# Reading substitutions in a minibinder against CheW

The target is CheW, the purine-binding protein of the bacterial chemotaxis signal relay system.

Target sequence: MALDYQTSREFVTVRIAGQLCGAPVSEIREVFAPQSITPVPLARPEIAGLLNLRGRIVTVIDARMRLGLPAREADAPCMSLGLERGAELFGVLVDEVGEVLRLGQDTFEPVPAHLDARWRSLLSGVHRLETELLAILDMDRLITADMAMVA

Starting binder sequence: PSYNYEGYSPEERERIERFERLNRYVDRIIKAVVKEGELYGSAEEEERQLRERFYRAAREVDRFEDPEDRRFLQRIMEQLKRIYRRLGKYV

The two are predicted to dock like this:
């Protein structure tokens, strides 16, 4: 018998500076290898830049910088999780994309209170796995927290 | 033998080539607005310089002969403006 399908969710697993994170599958439009990112000189470090994905401009968010983690090594490969919000496209840089997991409430826990404030503001919770925790990313906060200030 | 396009109609080939050409121009627009030259001076002067880059790029887009190409690139310009508004008050 499958898990309670009404309370379980699917997550794309990713690695960000060694940390195991999950992104809700329902929020990911595509996964792609980022190319030709153009840095934005006036933007915060969390904005990796802009790229052209098949004739649409994507704002690329560096998940390592957003979470306050060490910068990626110059030659290290990365992938991007594509999201669409209204008429805007976002890409979230991660180090690796792994398997999709379906997880129910039985392994869910609130964000641990002892985590760094930046992490607490960017996670929606964790899932206990057999050997490690899966940190669930709040994708809206990840892409919009520093960019919500349109006066 | 290399990749074979014989399965495409002339109309399909033209659409593909047009998209590739426009896609390269999108890359040029991004670079012209975002990366061309250093911005300097006060925050207000940097914002003015950015608006000037947008203005120049828009003028070049308006000179495109094909109206469909011109409108496509105008939509790209509007998307880029919206991105900058989310990043601050540049435009």
């Amino acid at each position: 018998m499958a898990l309670d399908y009404q309370t379980s969710r699917e997550f794309v697993t990713v690695r960000i500076a060694g940390q195991l994170c999950g992104a809700p599958v329902s929020e990911i439009r595509e996964v792609f290898a980022p190319q030709s990112i153009t840095p934005v000189p006036l933007a915060r470090p969390e904005i990796a830049g802009l790229l052209n994905l098949r004739g649409r401009i994507v704002t690329v968010i560096d998940a390592r910088m957003r979470l306050g983690l060490p910068a990626r090594e110059a030659d290290a490969p990365c992938m991007s999780l594509g999201l669409e919000r209204g008429a805007e496209l976002f890409g979230v840089l991660v180090d690796e994309v792994g398997e999709v997991l379906r997880l129910g409430q039985d392994t869910f826990e609130p964000v641990p209170a002892h985590l760094d404030a930046r992490w607490r503001s960017l996670l929606s919770g964790v899932h206990r796995l057999e050997t490690e925790l899966l940190a669930i990313l709040d994708m809206d906060r990840l892409i919009t927290a520093d960019m919500a200030m349109v006066a | 033998p290399s990749y074979n396009y014989e399965g495409y109609s002339p109309e399909e080939r033209e659409r593909i080539e047009r998209f590739e050409r426009l896609n390269r121009y999108v890359d040029r627009i991004i670079k012209a607005v975002v990366k061309e030259g250093e911005l300097y001076g006060s925050a207000e002067e940097e914002e003015r310089q950015l608006r000037e880059r947008f203005y120049r790029a828009a003028r070049e887009v308006d000179r495109f002969e094909d109206p469909e190409d011109r409108r496509f690139l105008q939509r790209i310009m509007e998307q880029l403006k919206r991105i900058y508004r989310r990043l601050g008050k540049y435009v």

The structures and binding outcomes here are all computed predictions, with no experimental measurement behind them.

## 1. F19Q and D27T

Are F19Q and D27T together harmful or helpful to the complex? Neither; the prediction is roughly neutral, and the starting design remains the parent. In binder helix 1, F19 rests against target R54, a contact that glutamine does not maintain. Threonine at 27 preserves the hydrogen bond that aspartate makes to target N52. This suggests that neither the ring at 19 nor the charge at 27 is essential.

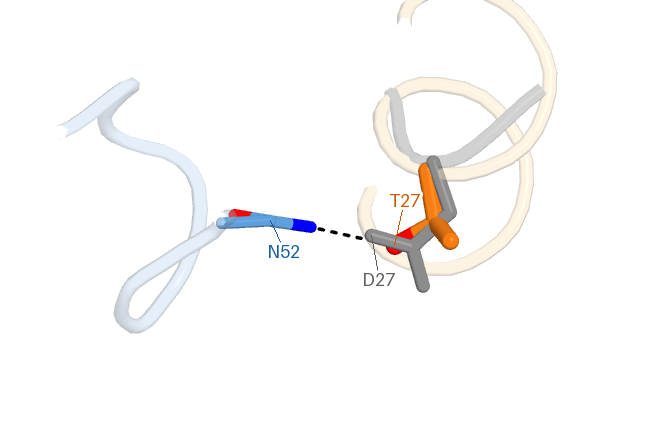
D27T beside target N52, with the old side chain in gray, the new one in orange and the target in blue. Each close-up shows one of several predicted models, with close polar atoms joined by dashes; a bond that most other predictions lack is treated as absent in the text.

## 2. Q79L and R86V

What do Q79L and R86V do to affinity for CheW? They are predicted to lower it, so the parent stays. In binder helix 3, Q79 hydrogen-bonds to the backbone of target I57, and R86 forms a salt bridge with target E88. Leucine and valine side chains can make neither interaction. That may explain the decline, but the mutant has no reliable modelled pose, and neither substitution can be singled out.

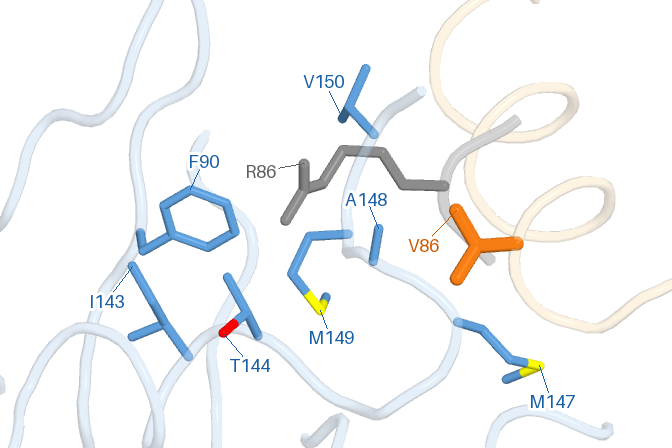
R86V with nearby target residues, including F90, M147 and V150.

## 3. D27I and R85V

What is the call on D27I with R85V: keep, cut or indifferent? Cut; predicted binding worsens. Isoleucine cannot replace the hydrogen bond from binder D27 to target N52, while R85, in binder helix 3, has no lasting target contact to lose. Since threonine keeps that bond in a neutral mutant, its loss is a plausible cause, though the paired change and an uncertain pose leave this open.

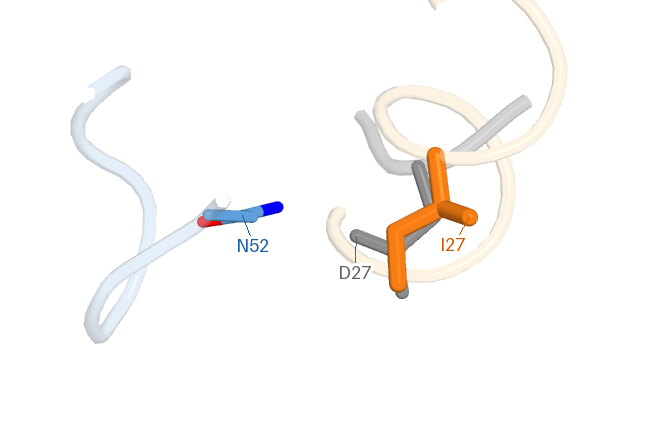
D27I next to target N52.

## 4. R86I

Suppose R86I were present alone. Would this be a poorer binder? Yes, it is predicted to be poorer, and the parent is retained. Binder R86 lies along target E88, F90 and M147, pairing its charge with E88. The mutant cannot be placed with confidence, but both isoleucine here and valine earlier appear in losing mutants, suggesting that the site favors arginine's reach and positive charge.

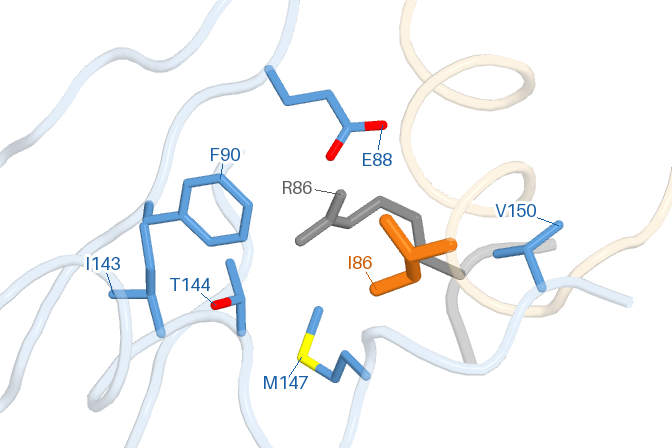
R86I laid onto the parent's pose, near target E88, F90 and M147.

## 5. Q79W

Does Q79W represent an improvement in binding? No, it is a predicted regression and is dropped. Binder Q79 both touches target I57 and hydrogen-bonds to its backbone. A large, rigid tryptophan probably cannot meet that strand with the same geometry, although the mutant's pose is too uncertain to show this.

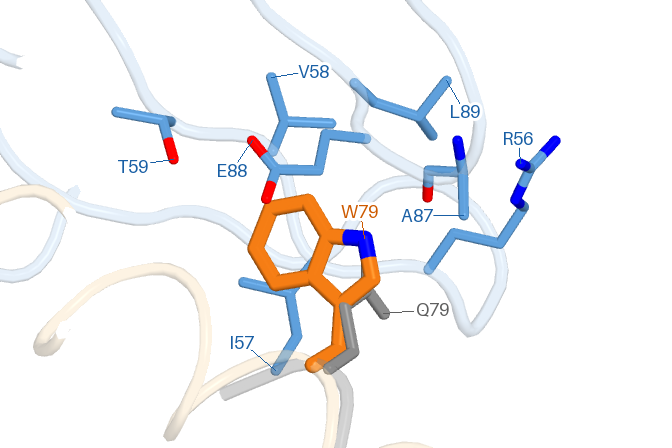
Q79W overlaid on the parent's pose, among target residues including R56, I57, T59 and E88.

## 6. L80V and R85F

If a mutant with L80V and R85F were built, would it beat the parent at binding? Probably not; they are predicted to be even, so the parent stays. In binder helix 3, L80 contacts target I57, whereas R85 has no stable partner on the target. Valine is smaller than leucine but still hydrophobic, which may be enough at 80. No dependable pose is available to check that idea.

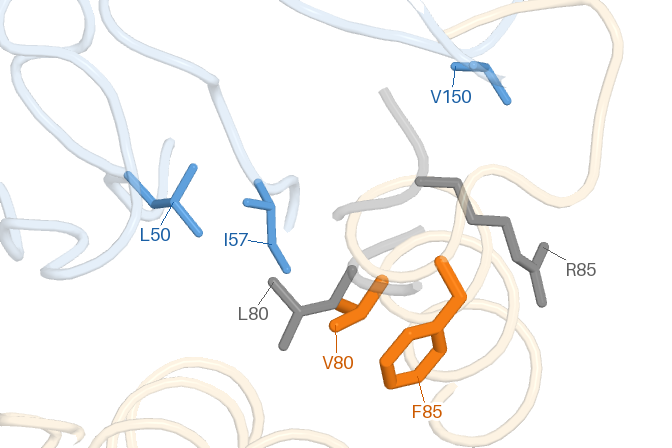
L80V and R85F laid onto the parent's pose, with target L50, I57 and V150.

## 7. I30F

Is I30F harmful or helpful to the complex? Harmful, by prediction, and it is not kept. I30, in binder helix 1, nestles among target T38, N52 and I57. Phenylalanine is also hydrophobic, so the likely difficulty is fitting a broad ring into a space suited to isoleucine. That inference rests on the parent, since the mutant's placement is unresolved.

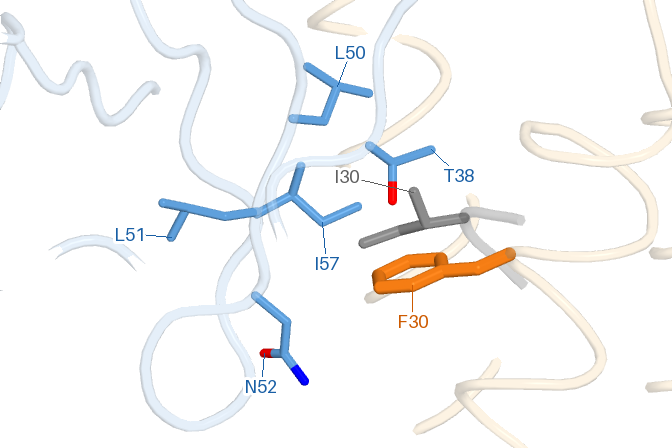
I30F overlaid on the parent's pose, with target T38, L50, L51, N52 and I57.

## 8. V34M and L80V

What do V34M and L80V do to affinity? They leave predicted affinity about unchanged, and the parent stands. V34, in binder helix 1, touches target loop residues T38 and V40, while binder L80 meets target I57. Both replacements remain nonpolar, which may be why they are tolerated, though their contacts cannot be assigned reliably. L80V has now appeared in two neutral mutants.

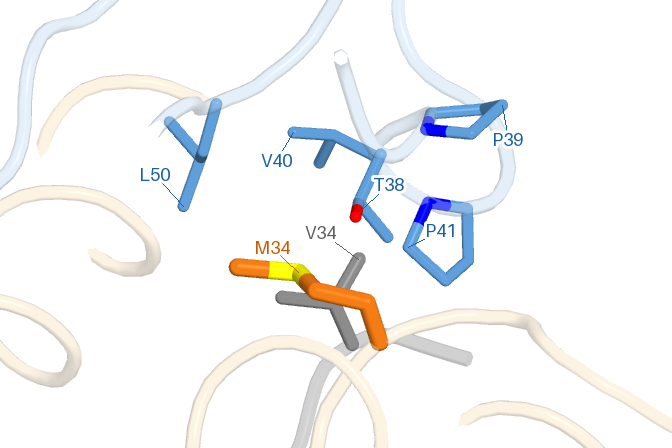
V34M near target T38, P39, V40, P41 and L50.

## 9. N23Q and I30Q

Keep, cut or indifferent: which fits N23Q with I30Q? Cut; computed binding worsens. In binder helix 1, N23 hydrogen-bonds to target N52 and the backbone of target G55, and the extra length of glutamine could upset that arrangement. I30Q meanwhile puts a polar amide where a hydrophobic side chain meets target I57. Either could be responsible, and the mutant gives no trustworthy pose.

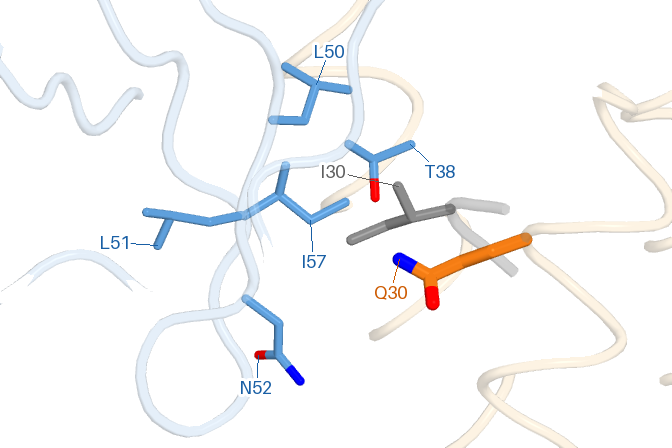
I30Q laid onto the parent's pose, near target T38, N52 and I57.

## 10. E46Q and K89I

Suppose E46Q and K89I were present. Would binding be poorer? No, it is predicted to be far better, and this mutant becomes the parent. Position 46, in binder helix 2, contacts target L42 before and after, while binder loop position 89 has no persistent target contact in either form. Elsewhere, binder L50 gains contact with target P41, and binder Y84 and L87 lose target V40 and I47, respectively.

These shifts do not readily explain so large a gain. Removing a charge beside the hydrophobic target L42 may help, but neither substitution can take the credit alone.

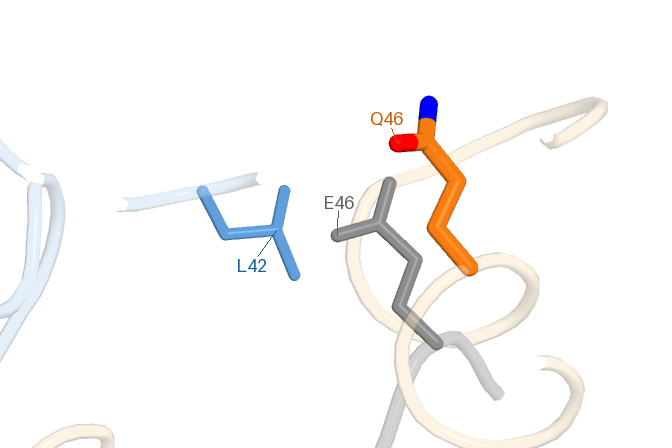
E46Q beside target L42.

## 11. K35G and Q46I

Do K35G and Q46I represent an improvement in binding? Yes, a predicted improvement, and both pass into the new parent. In binder helix 1, K35 leans on target T38, which glycine only grazes. Isoleucine at 46 keeps the contact with target L42 and offers it a fully nonpolar side chain. A better hydrophobic match is a reasonable explanation, though removing the lysine may also contribute.

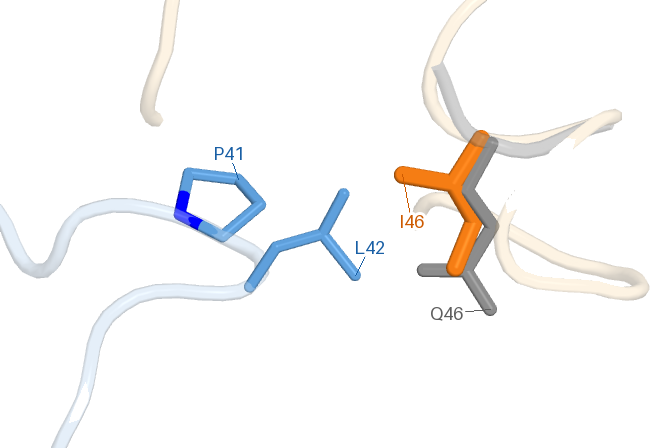
Q46I with target P41 and L42.

## 12. F72I and I76R

If a mutant with F72I and I76R were built, would it outbind the parent? Probably not; it is predicted to fall far short and is discarded. In binder helix 3, F72 covers target G55 and I76 sits against target I57. The pair removes a flat ring and brings a charge to a hydrophobic contact. Burying arginine there could be costly, but the pose is unreliable and the two effects are not separated.

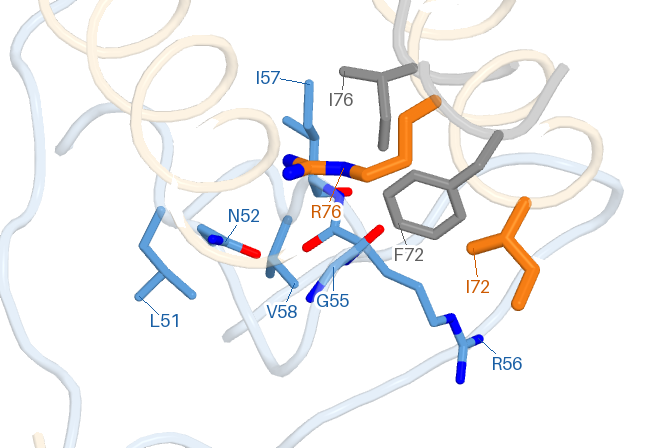
I76R and F72I overlaid on the parent's pose, near target N52, G55, R56 and I57.

## 13. F19Y and F72W

Are F19Y and F72W harmful or helpful to the complex? Neither; they are computed to be roughly neutral, and the parent is unchanged. Binder Y19 lies against target R54 as phenylalanine does. Binder W72 stays on target G55 and adds a hydrogen bond to its backbone, and binder V26 also reaches that glycine. The new bond brings no evident benefit, perhaps because it merely replaces a bond to water.

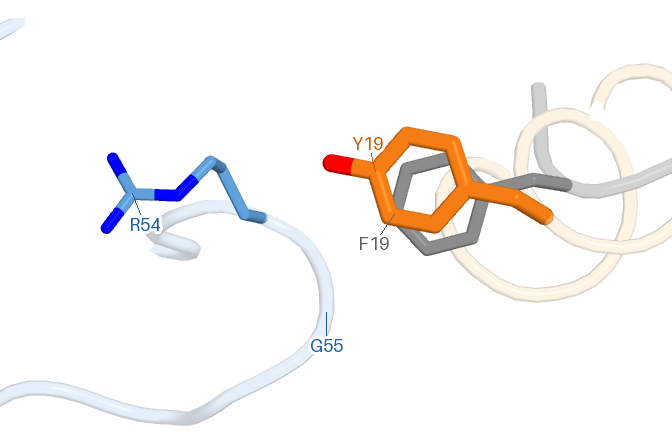
F19Y beside target R54 and G55.

## 14. F19Y

What does F19Y alone do to affinity? It leaves the predicted affinity about where it is and is not carried forward. Either ring at binder position 19 contacts target R54, and the hydroxyl adds no new interaction. Together with the neutral mutant containing F19Q, this points to a permissive position. It also suggests that F19Y is not masking a gain from F72W in the previous mutant.

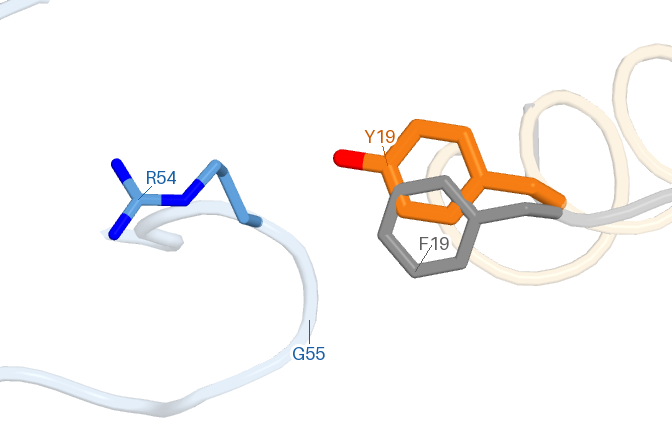
The F19Y substitution with target R54 and G55.

## 15. Y84L

What is the call on Y84L: keep, cut or indifferent? Keep; predicted binding improves, making this the parent. Y84, in binder helix 3, has no consistent target contact in the outgoing parent, and leucine only brushes target V40. Nearby, binder L87 regains target I47, while binder R86 loses target M147. The benefit may be indirect, with the smaller side chain letting the helix settle against the target's hydrophobic loop residues.

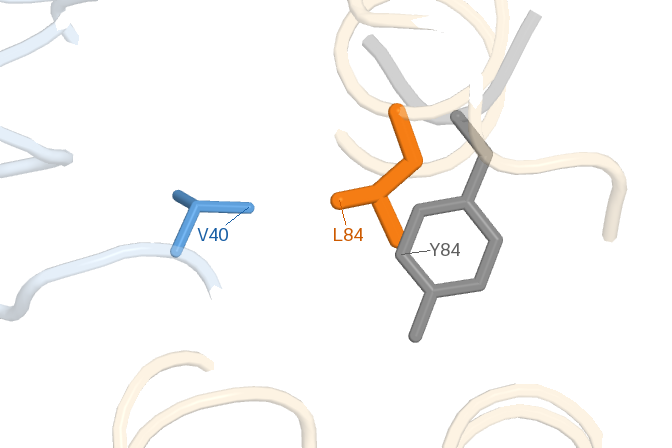
Y84L near target V40.

## 16. R82I and I83M

Suppose R82I and I83M were present. Would this be a poorer binder? Yes, a poorer one by prediction, so the parent stays. In binder helix 3, position 82 merely trades a glancing contact with target A87 for one with target E88. Binder I83 spans target L50 and I57, but methionine keeps only the former. Binder Q79 also loses its packing against target I57, though binder V34 gains target V40. A looser fit around target I57 is a plausible cause.

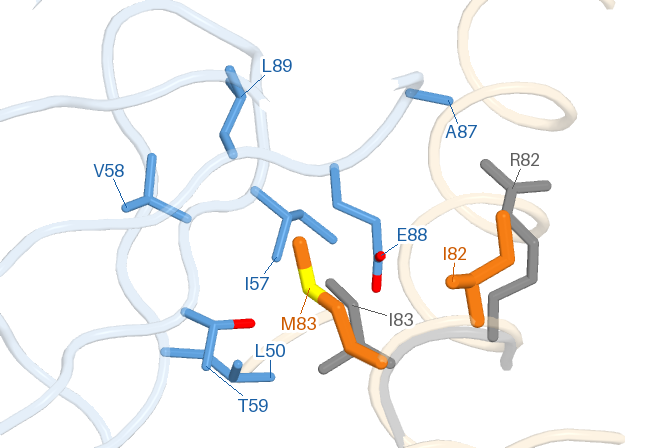
I83M and R82I among target residues including L50, I57, A87 and E88.

## 17. Q79E and L87E

Do Q79E and L87E represent an improvement in binding? No; modelled binding is neither better nor worse, and the parent is retained. Binder E79 keeps a hydrogen bond to the backbone of target I57 and adds a salt bridge to target R56. In the same helix, E87 gives up target V40, touches target A43 and I47, and engages target R44 through a salt bridge and a bond to its backbone.

Binder R82 gains contact with target E88, and binder R86 hydrogen-bonds to target T59 but lies near the like charge of target R44. That repulsion and the cost of stripping water from the glutamates may cancel the gains.

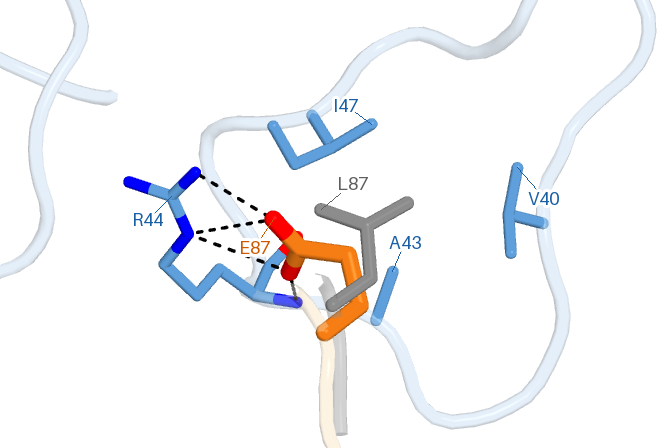
L87E with target V40, A43, R44 and I47.

## 18. I46L and L87Y

If a mutant with I46L and L87Y were built, would it beat the parent at binding? Probably not; it is expected to fall short, and neither substitution is kept. Binder L46 still meets target L42. Binder Y87 retains target V40 and I47 and extends to target M147 and M149, which binder R86 and I89 also reach, respectively. However, binder L50 loses target P41, and binder Q79 no longer packs against target I57. The new contacts may come at the expense of a better fit elsewhere.

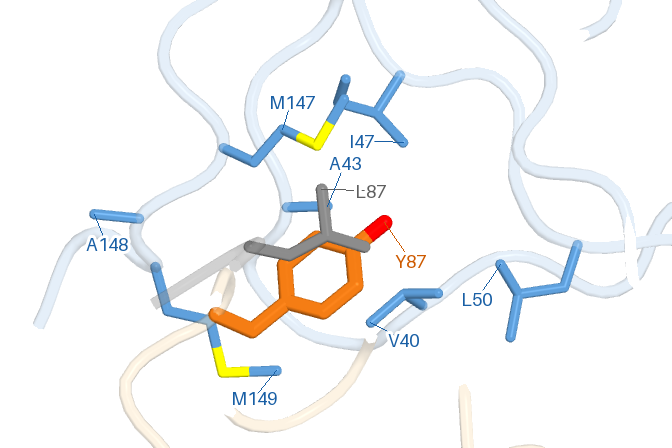
L87Y among target residues including V40, I47, M147 and M149.

## The best design and what CheW wants

The best design carries K35G, E46I (by way of glutamine), Y84L and K89I. It is predicted to bind far better than the start, with a confidently modelled interface.

Final sequence: PSYNYEGYSPEERERIERFERLNRYVDRIIKAVVGEGELYGSAEEIERQLRERFYRAAREVDRFEDPEDRRFLQRIMEQLKRILRRLGIYV

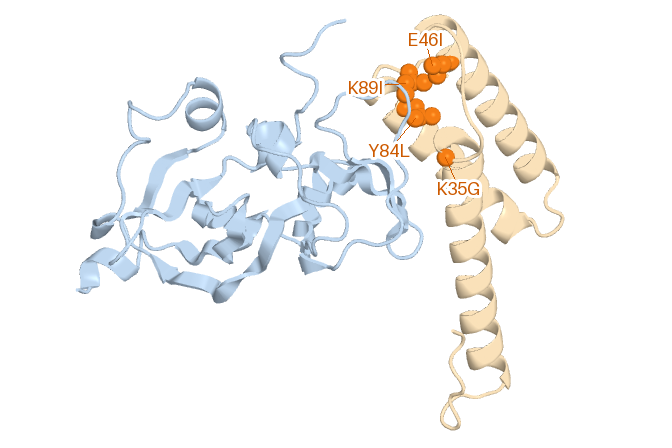
The whole final complex, with the target in pale blue, the binder in pale orange and side chains that differ from the start as orange spheres.

The predictions favor aliphatic side chains around target I57, supplied by binder I30, I76, L80 and I83. Around them, they favor hydrogen bonds from binder N23 and D27 to target N52, from binder N23 and Q79 to the target backbone at G55 and I57, and a salt bridge from binder R86 to target E88.

Along the target loop from V40 to I47, the preferred design is largely nonpolar: binder I46 meets target L42, binder L39 and L50 meet target P41, and binder L87 meets target V40 and I47. Leucine is preferred to tyrosine at binder position 84, while positions 19, 34 and 80 appear tolerant of the replacements tried.

The predictions disfavor phenylalanine at binder position 30, tryptophan at 79 and isoleucine at 86. Paired substitutions also caution, less directly, against polar or charged residues at 30 and 76, methionine at 83 and loss of hydrogen bonding at 27. Extra contacts alone are no assurance of better predicted binding, particularly when the fit around target I57 loosens.